# Reading the interface between a minibinder and phosphoglycerate mutase

The target was phosphoglycerate mutase from Pseudomonadota, possibly a single domain of it: MPKQTKTITFIRHGQSLANAGGITMDHHAIPLTELGVNQAKHLADSLAFEPSAFFVSELIRTHQTATPFCDKYSIQPTVHPLLNELSCIDPQLIQGMDGKQRRPIADAYWQEADPHKRLGENADTFAEFAQRVDYFLLELDTLPDRSVLFGHGIWFGMLVWKVLGFSTNTSQDMKAFRRFQLGFPMPNCAVYCLESSNLGFWNVRAKAL

The starting binder had 68 residues: VIYETPDDLNDAIERARAEAAAHPDDPSPQIAVFLPRPENLRPGGRYLYELTIDFSGAASLRRLRADD

Modelled complex:
């Protein structure tokens, strides 16, 4: 029998209030900026594909990014919590801070690079986040062909890291991952295709607009 | 080019980003990563991945032909 190719499209959410340096708020409730909404609308108008299903994280910015696609294709999104972005610092600990005030705290988190540290009750540890992506990879083969994932930049960097077979166990692994993730091209509304012709084989490529 | 460790890959990525920034009118540099490590193998076979990172805003990963 001929091999069957499965394609899954990943789209990073549009510019959010946090990306624009806005005041810290609940991680799940950070909305898109007006620019981010326009980015998503423009992408939906420009991108040519035949989507079968839409998946979003629990974080509202992915829902807002998906909205113009959902409208265009008359598809309702499914919430998939395994798509949730790394929450490295509990928002309650940095409530009211803007992006400039948050940066030194975020830098310290990545410099310490303790995979098991939890900065506040509602934050992830790095290990928990990596495991979340591992669980999603197990589900990837079960998603319908031509599914679209509306997700997050650090999350997709971890997905690629795991596809490459790199470890997430040690402080050095965490530092190496952060270097990789910062170097991986991931602008707001970036589009990538994941392609598989056999179980466990994934190609990753940018989708041309 | 084969990058066997995360450090070697990250060094290459950082060099490519610096080159792209220094020469914005030139074709974007690309990096190819080939992964022959056993933990990437599937039962019954061996394979290499090619991850291509294009610093004009894209990256790609593609399975290469098996060793046999």
């Amino acid at each position: 029998m001929p091999k069957q190719t499965k394609t899954i499209t990943f789209i990073r959410h549009g510019q959010s209030l946090a990306n624009a340096g806005g005041i810290t708020m609940d991680h799940h409730a950070i909305p898109l900026t007006e620019l981010g909404v326009n980015q998503a609308k423009h992408l939906a108008d420009s991108l040519a594909f035949e989507p079968s299903a839409f998946f979003v994280s629990e974080l509202i910015r992915t829902h807002q990014t998906a909205t113009p696609f959902c409208d265009k294709y008359s598809i309702q999104p499914t919430v998939h919590p395994l798509l949730n972005e790394l929450s490295c610092i509990d928002p309650q600990l940095i409530q009211g801070m803007d992006g400039k005030q948050r940066r030194p705290i975020a830098d310290a988190y990545w410099q310490e690079a303790d995979p098991h540290k939890r900065l506040g009750e509602n934050a992830d540890t790095f290990a928990e986040f990596a495991q979340r992506v591992d669980y999603f990879l197990l589900e990837l083969d079960t998603l319908p062909d031509r599914s679209v994932l509306f997700g997050h930049g650090i999350w997709f960097g971890m997905l690629v890291w795991k596809v490459l077979g790199f470890s997430t166990n040690t402080s050095q692994d965490m530092k190496a991952f952060r270097r990789f993730q910062l170097g991986f091209p991931m602008p707001n509304c970036a589009v990538y295709c994941l392609e598989s012709s056999n179980l466990g084989f994934w190609n990753v490529r940018a989708k041309a607009l | 080019v084969i990058y066997e460790t995360p450090d070697d890959l990250n060094d290459a990525i950082e060099r490519a980003r610096a080159e792209a920034a220094a020469h914005p009118d030139d074709p974007s540099p690309q990096i190819a990563v080939f992964l022959p490590r056993p933990e990437n193998l599937r039962p019954g076979g061996r394979y290499l991945y090619e991850l291509t990172i294009d610093f004009s805003g894209a990256a790609s990963l593609r399975r290469l032909r098996a060793d046999d």

The site combined hydrophobic side chains, including target L164, F166, F180 and F201, with the charged R179 and a strand around V204. The binder laid its first helix against F166, R179 and F180 and paired its third strand with that target strand. Throughout, residues numbered above 100 are the target's and the rest are the binder's.

All structures and effects on binding were computational estimates, untested by experiment. Each step was compared with the parent sequence, the best design up to that point.

## The binder's sheet and neighboring helix

Step 1, L35Y, replaced a first-strand leucine that rested against target L164 and F166. Predicted affinity was essentially unchanged, and the parent sequence stayed. Y35 made no lasting target contact, while binder Y49 gained a hydrogen bond to the V163 backbone, perhaps offsetting the loss.

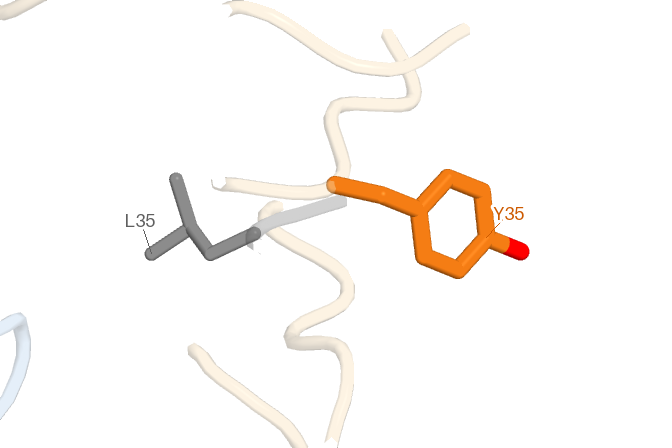
L35Y is overlaid on the new pose, with the old side chain gray and the new orange; target residues, blue in other close-ups, were too distant to draw. These views use one predicted model apiece and draw its polar contacts as dashes; some don't hold up in repeat predictions, and the text doesn't count them.

Step 2 made R63L in the third strand, where arginine contacted target F201 and formed a backbone hydrogen bond with N203. Predicted affinity increased, and the substitution was carried forward. Leucine kept both interactions, Y49 gained a hydrogen bond to the W202 backbone, and I13 lost contact with G183. An uncharged, nonpolar side chain probably suited the F201 ring better.

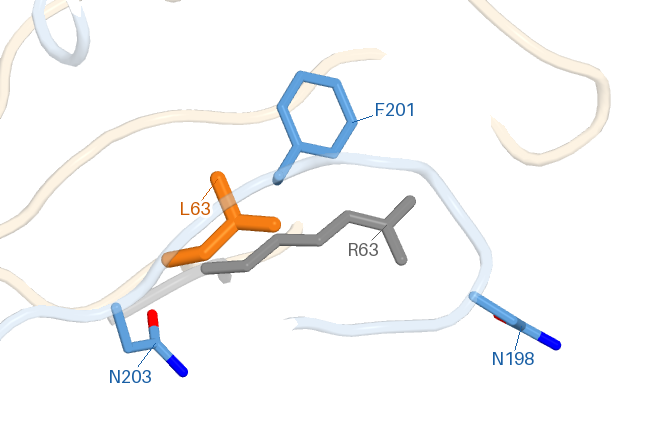
R63L is shown with target N198, F201 and N203.

Step 3 combined P6M+R17F+D54M. In the helix, P6 had lain against target W161 and F166 and R17 had hydrogen-bonded to the G183 backbone; second-strand D54 grazed P185. The variant greatly underperformed in silico and was dropped. It could not be placed reliably on the target, so contacts offered no explanation.

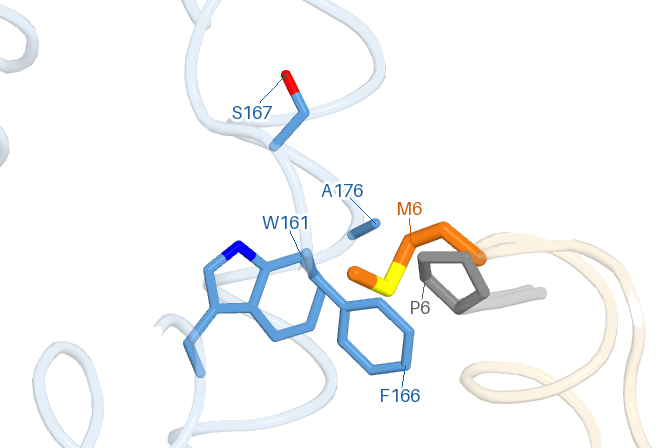
P6M is overlaid on the earlier pose beside target W161 and F166.

Step 4 introduced P36V+T52V+D54T into the first two strands, where P36 and T52 lacked steady target contacts and D54 brushed P185. This variant was far superior by the score and became the parent sequence. V36 lightly touched L164 and F166, V52 made no steady contact, and T54 still brushed P185. Elsewhere, P38 met F166, and R42 and Y49 hydrogen-bonded to the V163 backbone, although L35 lost its packing and Y49 no longer packed against V163. Valine and threonine favor strands and may have settled the sheet, but no substitution could be credited individually.

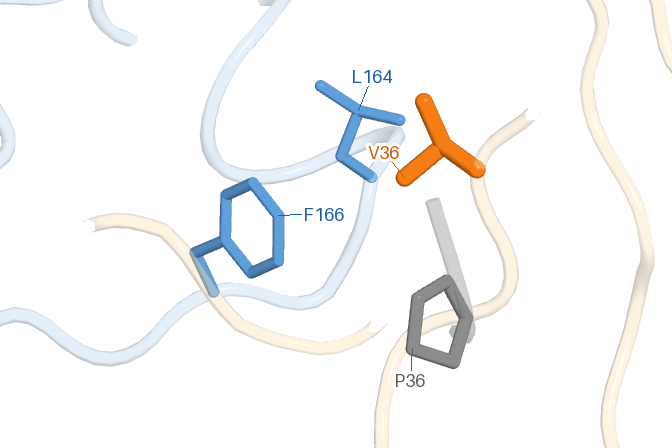
P36V is overlaid on the new pose near target L164 and F166.

In step 5, L41P+Y47R+S60R changed a loop leucine with no steady target contact, a tyrosine against F201 and a serine against R205. Predicted affinity decreased sharply, and the set was discarded. The binder shifted: R47 only skimmed F201, R60 left R205, and contacts from P38, R42 and I53 disappeared. Repulsion between R60 and R205, or a loop constrained by proline, may have contributed.

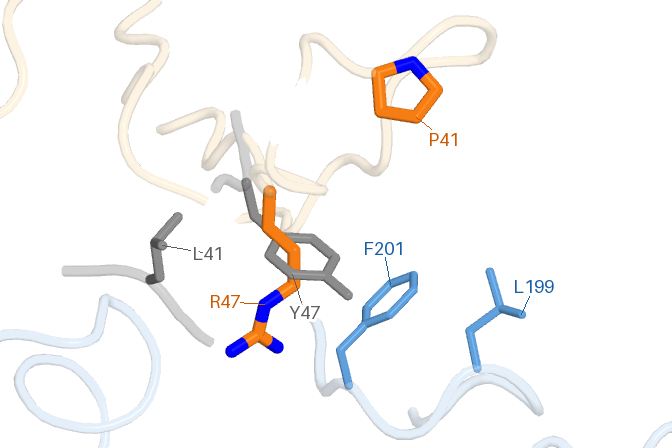
Y47R and L41P appear with target L199 and F201.

## The helix facing target R179

Step 6, D7F, replaced one of the helix's acidic residues that formed salt bridges with target R179. It was predicted to be very harmful and was not kept. No dependable binding pose emerged, suggesting that this position needed the negative charge, could not accommodate a ring, or both.

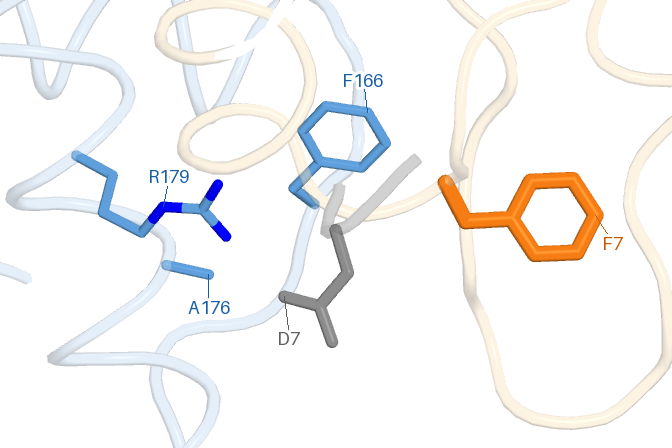
D7F is overlaid on the earlier pose with target F166, A176 and R179.

Step 7 tested E4P+D7M+E14V. Loop residue E4 had grazed target F166, while D7 and E14 both paired with R179. The result was far inferior by the score and was set aside. Its placement was uncertain, though removing acidic partners of R179 was a plausible cause.

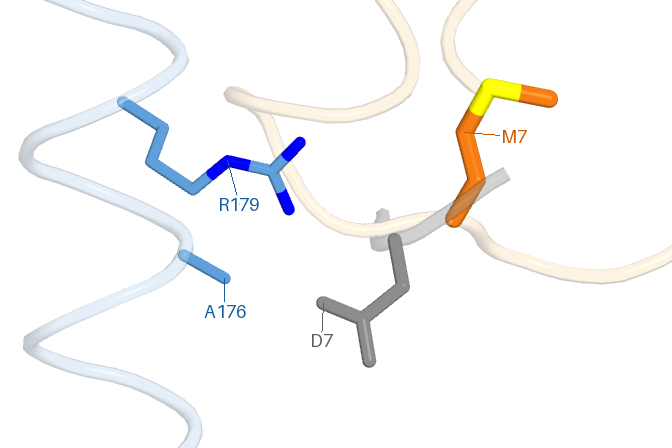
D7M is overlaid on the earlier pose near target A176 and R179.

Step 8, T5L+P6L+E14W, altered a loop threonine without steady target contacts, the proline against W161 and F166, and the glutamate paired with R179. Predicted affinity decreased steeply, leaving the parent sequence in place. W14 reached L182 and G183 and hydrogen-bonded to the R179 backbone, but neither leucine engaged the target. The D7 salt bridge and contacts from P38 and R42 also vanished, losses that apparently outweighed the new packing.

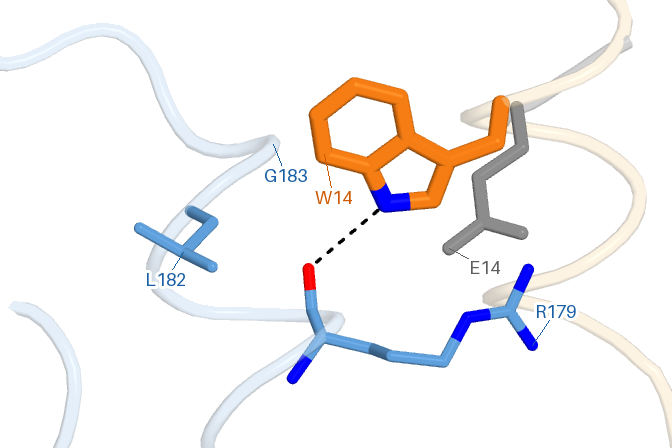
E14W is shown beside target R179, L182 and G183.

## The sheet near target F201 and Y192

Step 9 tried Y47R alone, at the second-strand tyrosine lying against target F201. It was predicted to be harmless but offered no gain and was not adopted. Arginine still packed against the ring, plausibly through its hydrocarbon stem. This pointed toward L41P, S60R or the combination as the problem in step 5.

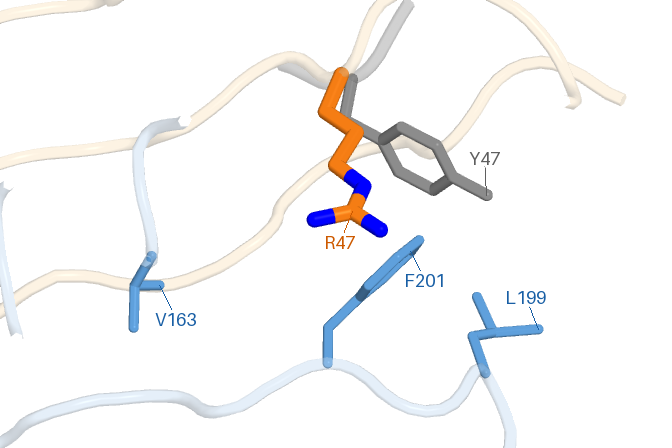
Y47R appears with target V163, L199 and F201.

Step 10 made P6F+Y49I+A58V. P6 had contacted target W161 and F166, Y49 had touched L164 and F201 while hydrogen-bonding to V163, and A58 had skimmed P185, Y192 and A206. The variant underperformed badly in silico and was dropped. Isoleucine lacks tyrosine's hydrogen-bonding hydroxyl, but without a trustworthy pose the cause remained open.

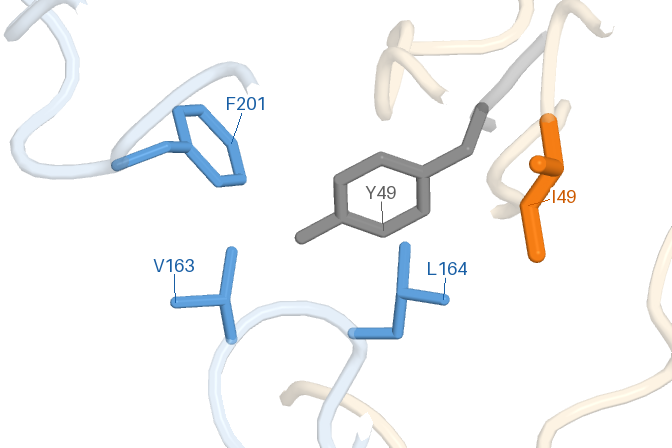
Y49I is shown with target V163, L164 and F201.

Step 11, Y47R+Y49K+L63R, put positive charges at three positions that touched target F201. The combination was predicted to be strongly harmful and was rejected. The binder adopted a different pose, with R47 and K49 making backbone hydrogen bonds to W202 and R63 approaching the like-charged target R103. This hydrophobic patch may have tolerated one added charge but not a cluster.

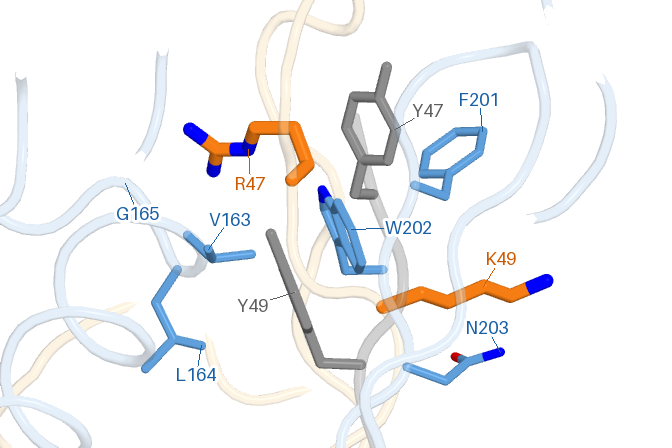
Y47R and Y49K are overlaid on the new pose near target L164, F201 and W202.

Step 12, G57M, replaced a third-strand glycine that lightly touched target P185, P187 and Y192. Predicted affinity decreased greatly, so glycine stayed. M57 found no steady partner, and the binder shifted, gaining contacts through I13 and I31 but losing those of P38 with F166, R42 with V163 and A59 with F184. Glycine's small size or backbone freedom probably mattered here.

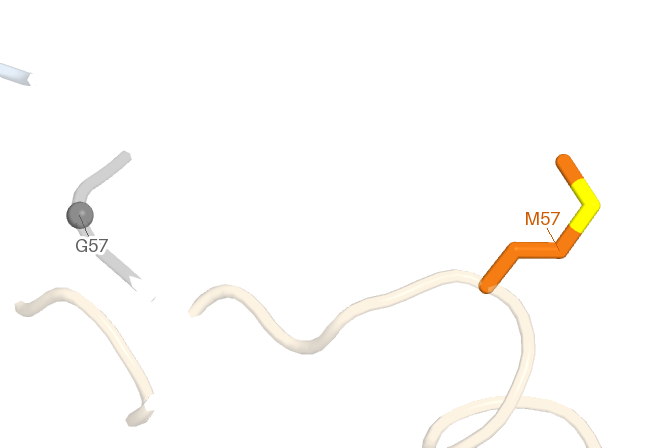
G57M is overlaid on the new pose, with no target residue near enough to draw.

Step 13 introduced E14D+Y49K+S60D. E14 had paired with target R179, Y49 had engaged V163, L164 and F201, and S60 had rested on R205. Far inferior by the score, the variant was discarded. In its shifted pose, D14 kept the salt bridge, K49 retained only F201, and D60 had no steady contact; D7, P38 and R42 also lost interactions. Losing tyrosine may have contributed, and placing an acid near R205 had not produced a salt bridge.

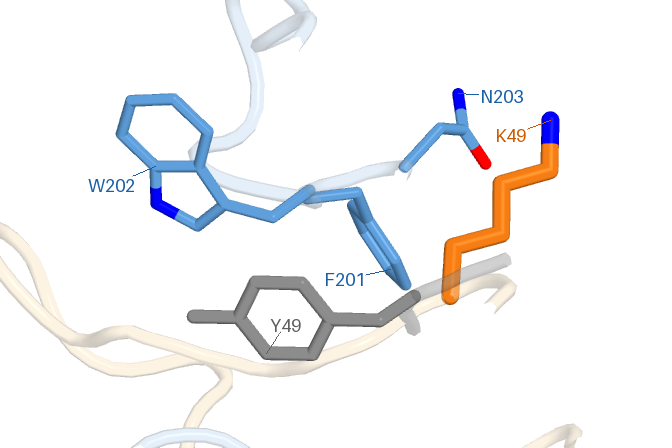
Y49K is overlaid on the new pose beside target F201, W202 and N203.

## Contacts around target F180 and L164

Step 14 combined N10F+V36N+L61N. N10 had hydrogen-bonded to the backbone of target A176 and F180, V36 had grazed L164 and F166, and L61 had nestled against V163, L164 and V204. The variant heavily underperformed in silico and was not kept. No reliable pose resulted, possibly because a polar contact became nonpolar while nonpolar ones became polar.

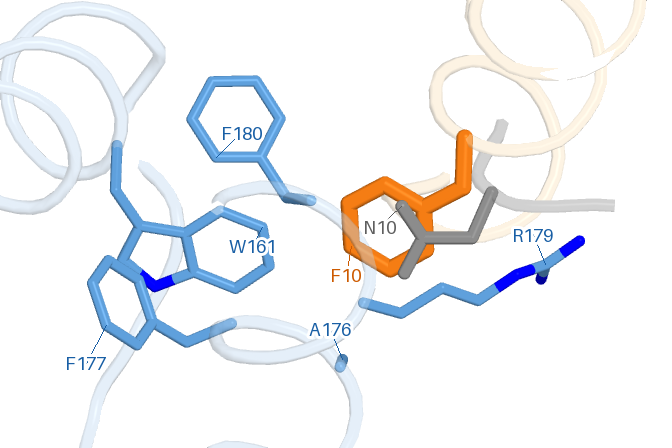
N10F appears with target residues including A176, R179 and F180.

Step 15, L61F, enlarged that same leucine against target V163, L164 and V204. Predicted affinity decreased markedly, and leucine was retained. F61 kept L164, V204 and the backbone hydrogen bond to V204, but touched V160 instead of V163. R62 gained contact with N203, while R42 lost its bond to V163 and A59 its packing against Y192. Shape therefore seemed to matter alongside hydrophobicity.

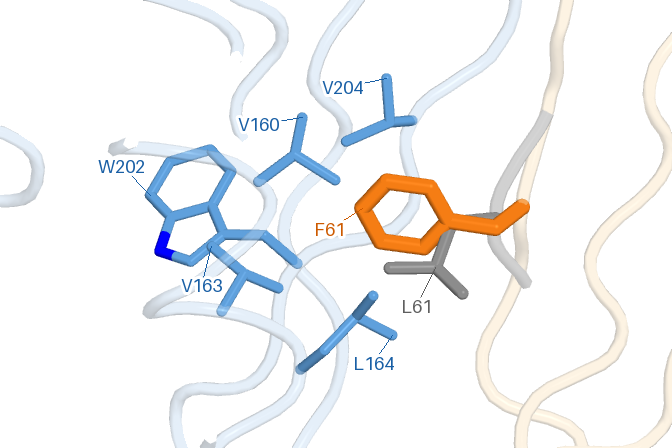
L61F is shown among target V160, V163, L164 and V204.

Step 16 tested N10Q+R17L+A58W. N10 and R17 had hydrogen-bonded to the target backbone at A176, F180 and G183, and A58 had brushed P185, Y192 and A206. The set was predicted to be highly harmful and was dropped. The binder's position was unresolved, leaving disrupted hydrogen bonds and crowding by tryptophan as conjectures.

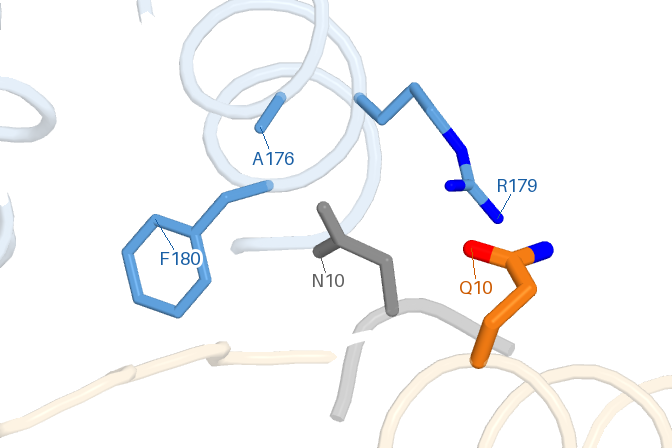
N10Q is overlaid on the earlier pose with target A176, R179 and F180.

## The whole interface

The best design carried P36V+T52V+D54T+R63L, from steps 2 and 4, and far outperformed the starting binder in silico.

Its sequence was: VIYETPDDLNDAIERARAEAAAHPDDPSPQIAVFLVRPENLRPGGRYLYELVITFSGAASLRLLRADD

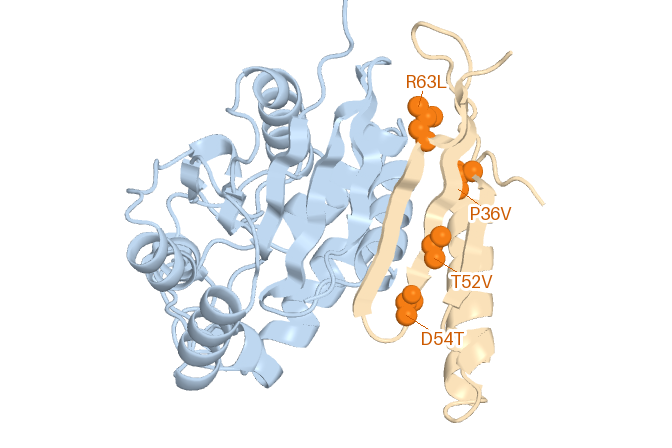
The final complex is shown with the target pale blue, the binder pale orange and the substituted side chains as orange spheres.

Along the helix, the predictions favored keeping acidic D7, D11 and E14 around target R179, nonpolar P6, L9 and I13 against W161, F166 and F180, and N10 and R17 as hydrogen-bond donors to the target backbone. Of these, only D7 was tested alone.

In the sheet, they favored backbone pairing through A59, L61 and L63, with leucine's shape at 61 and a nonpolar side chain at 63. The preferred design also had β-branched residues at 36, 52 and 54, P38 against target F166, and R42 and Y49 hydrogen-bonded to V163. Position 47 accepted tyrosine or arginine.

The predictions disfavored phenylalanine at 7 or 61, methionine in place of G57, and clustered positive charge around target F201.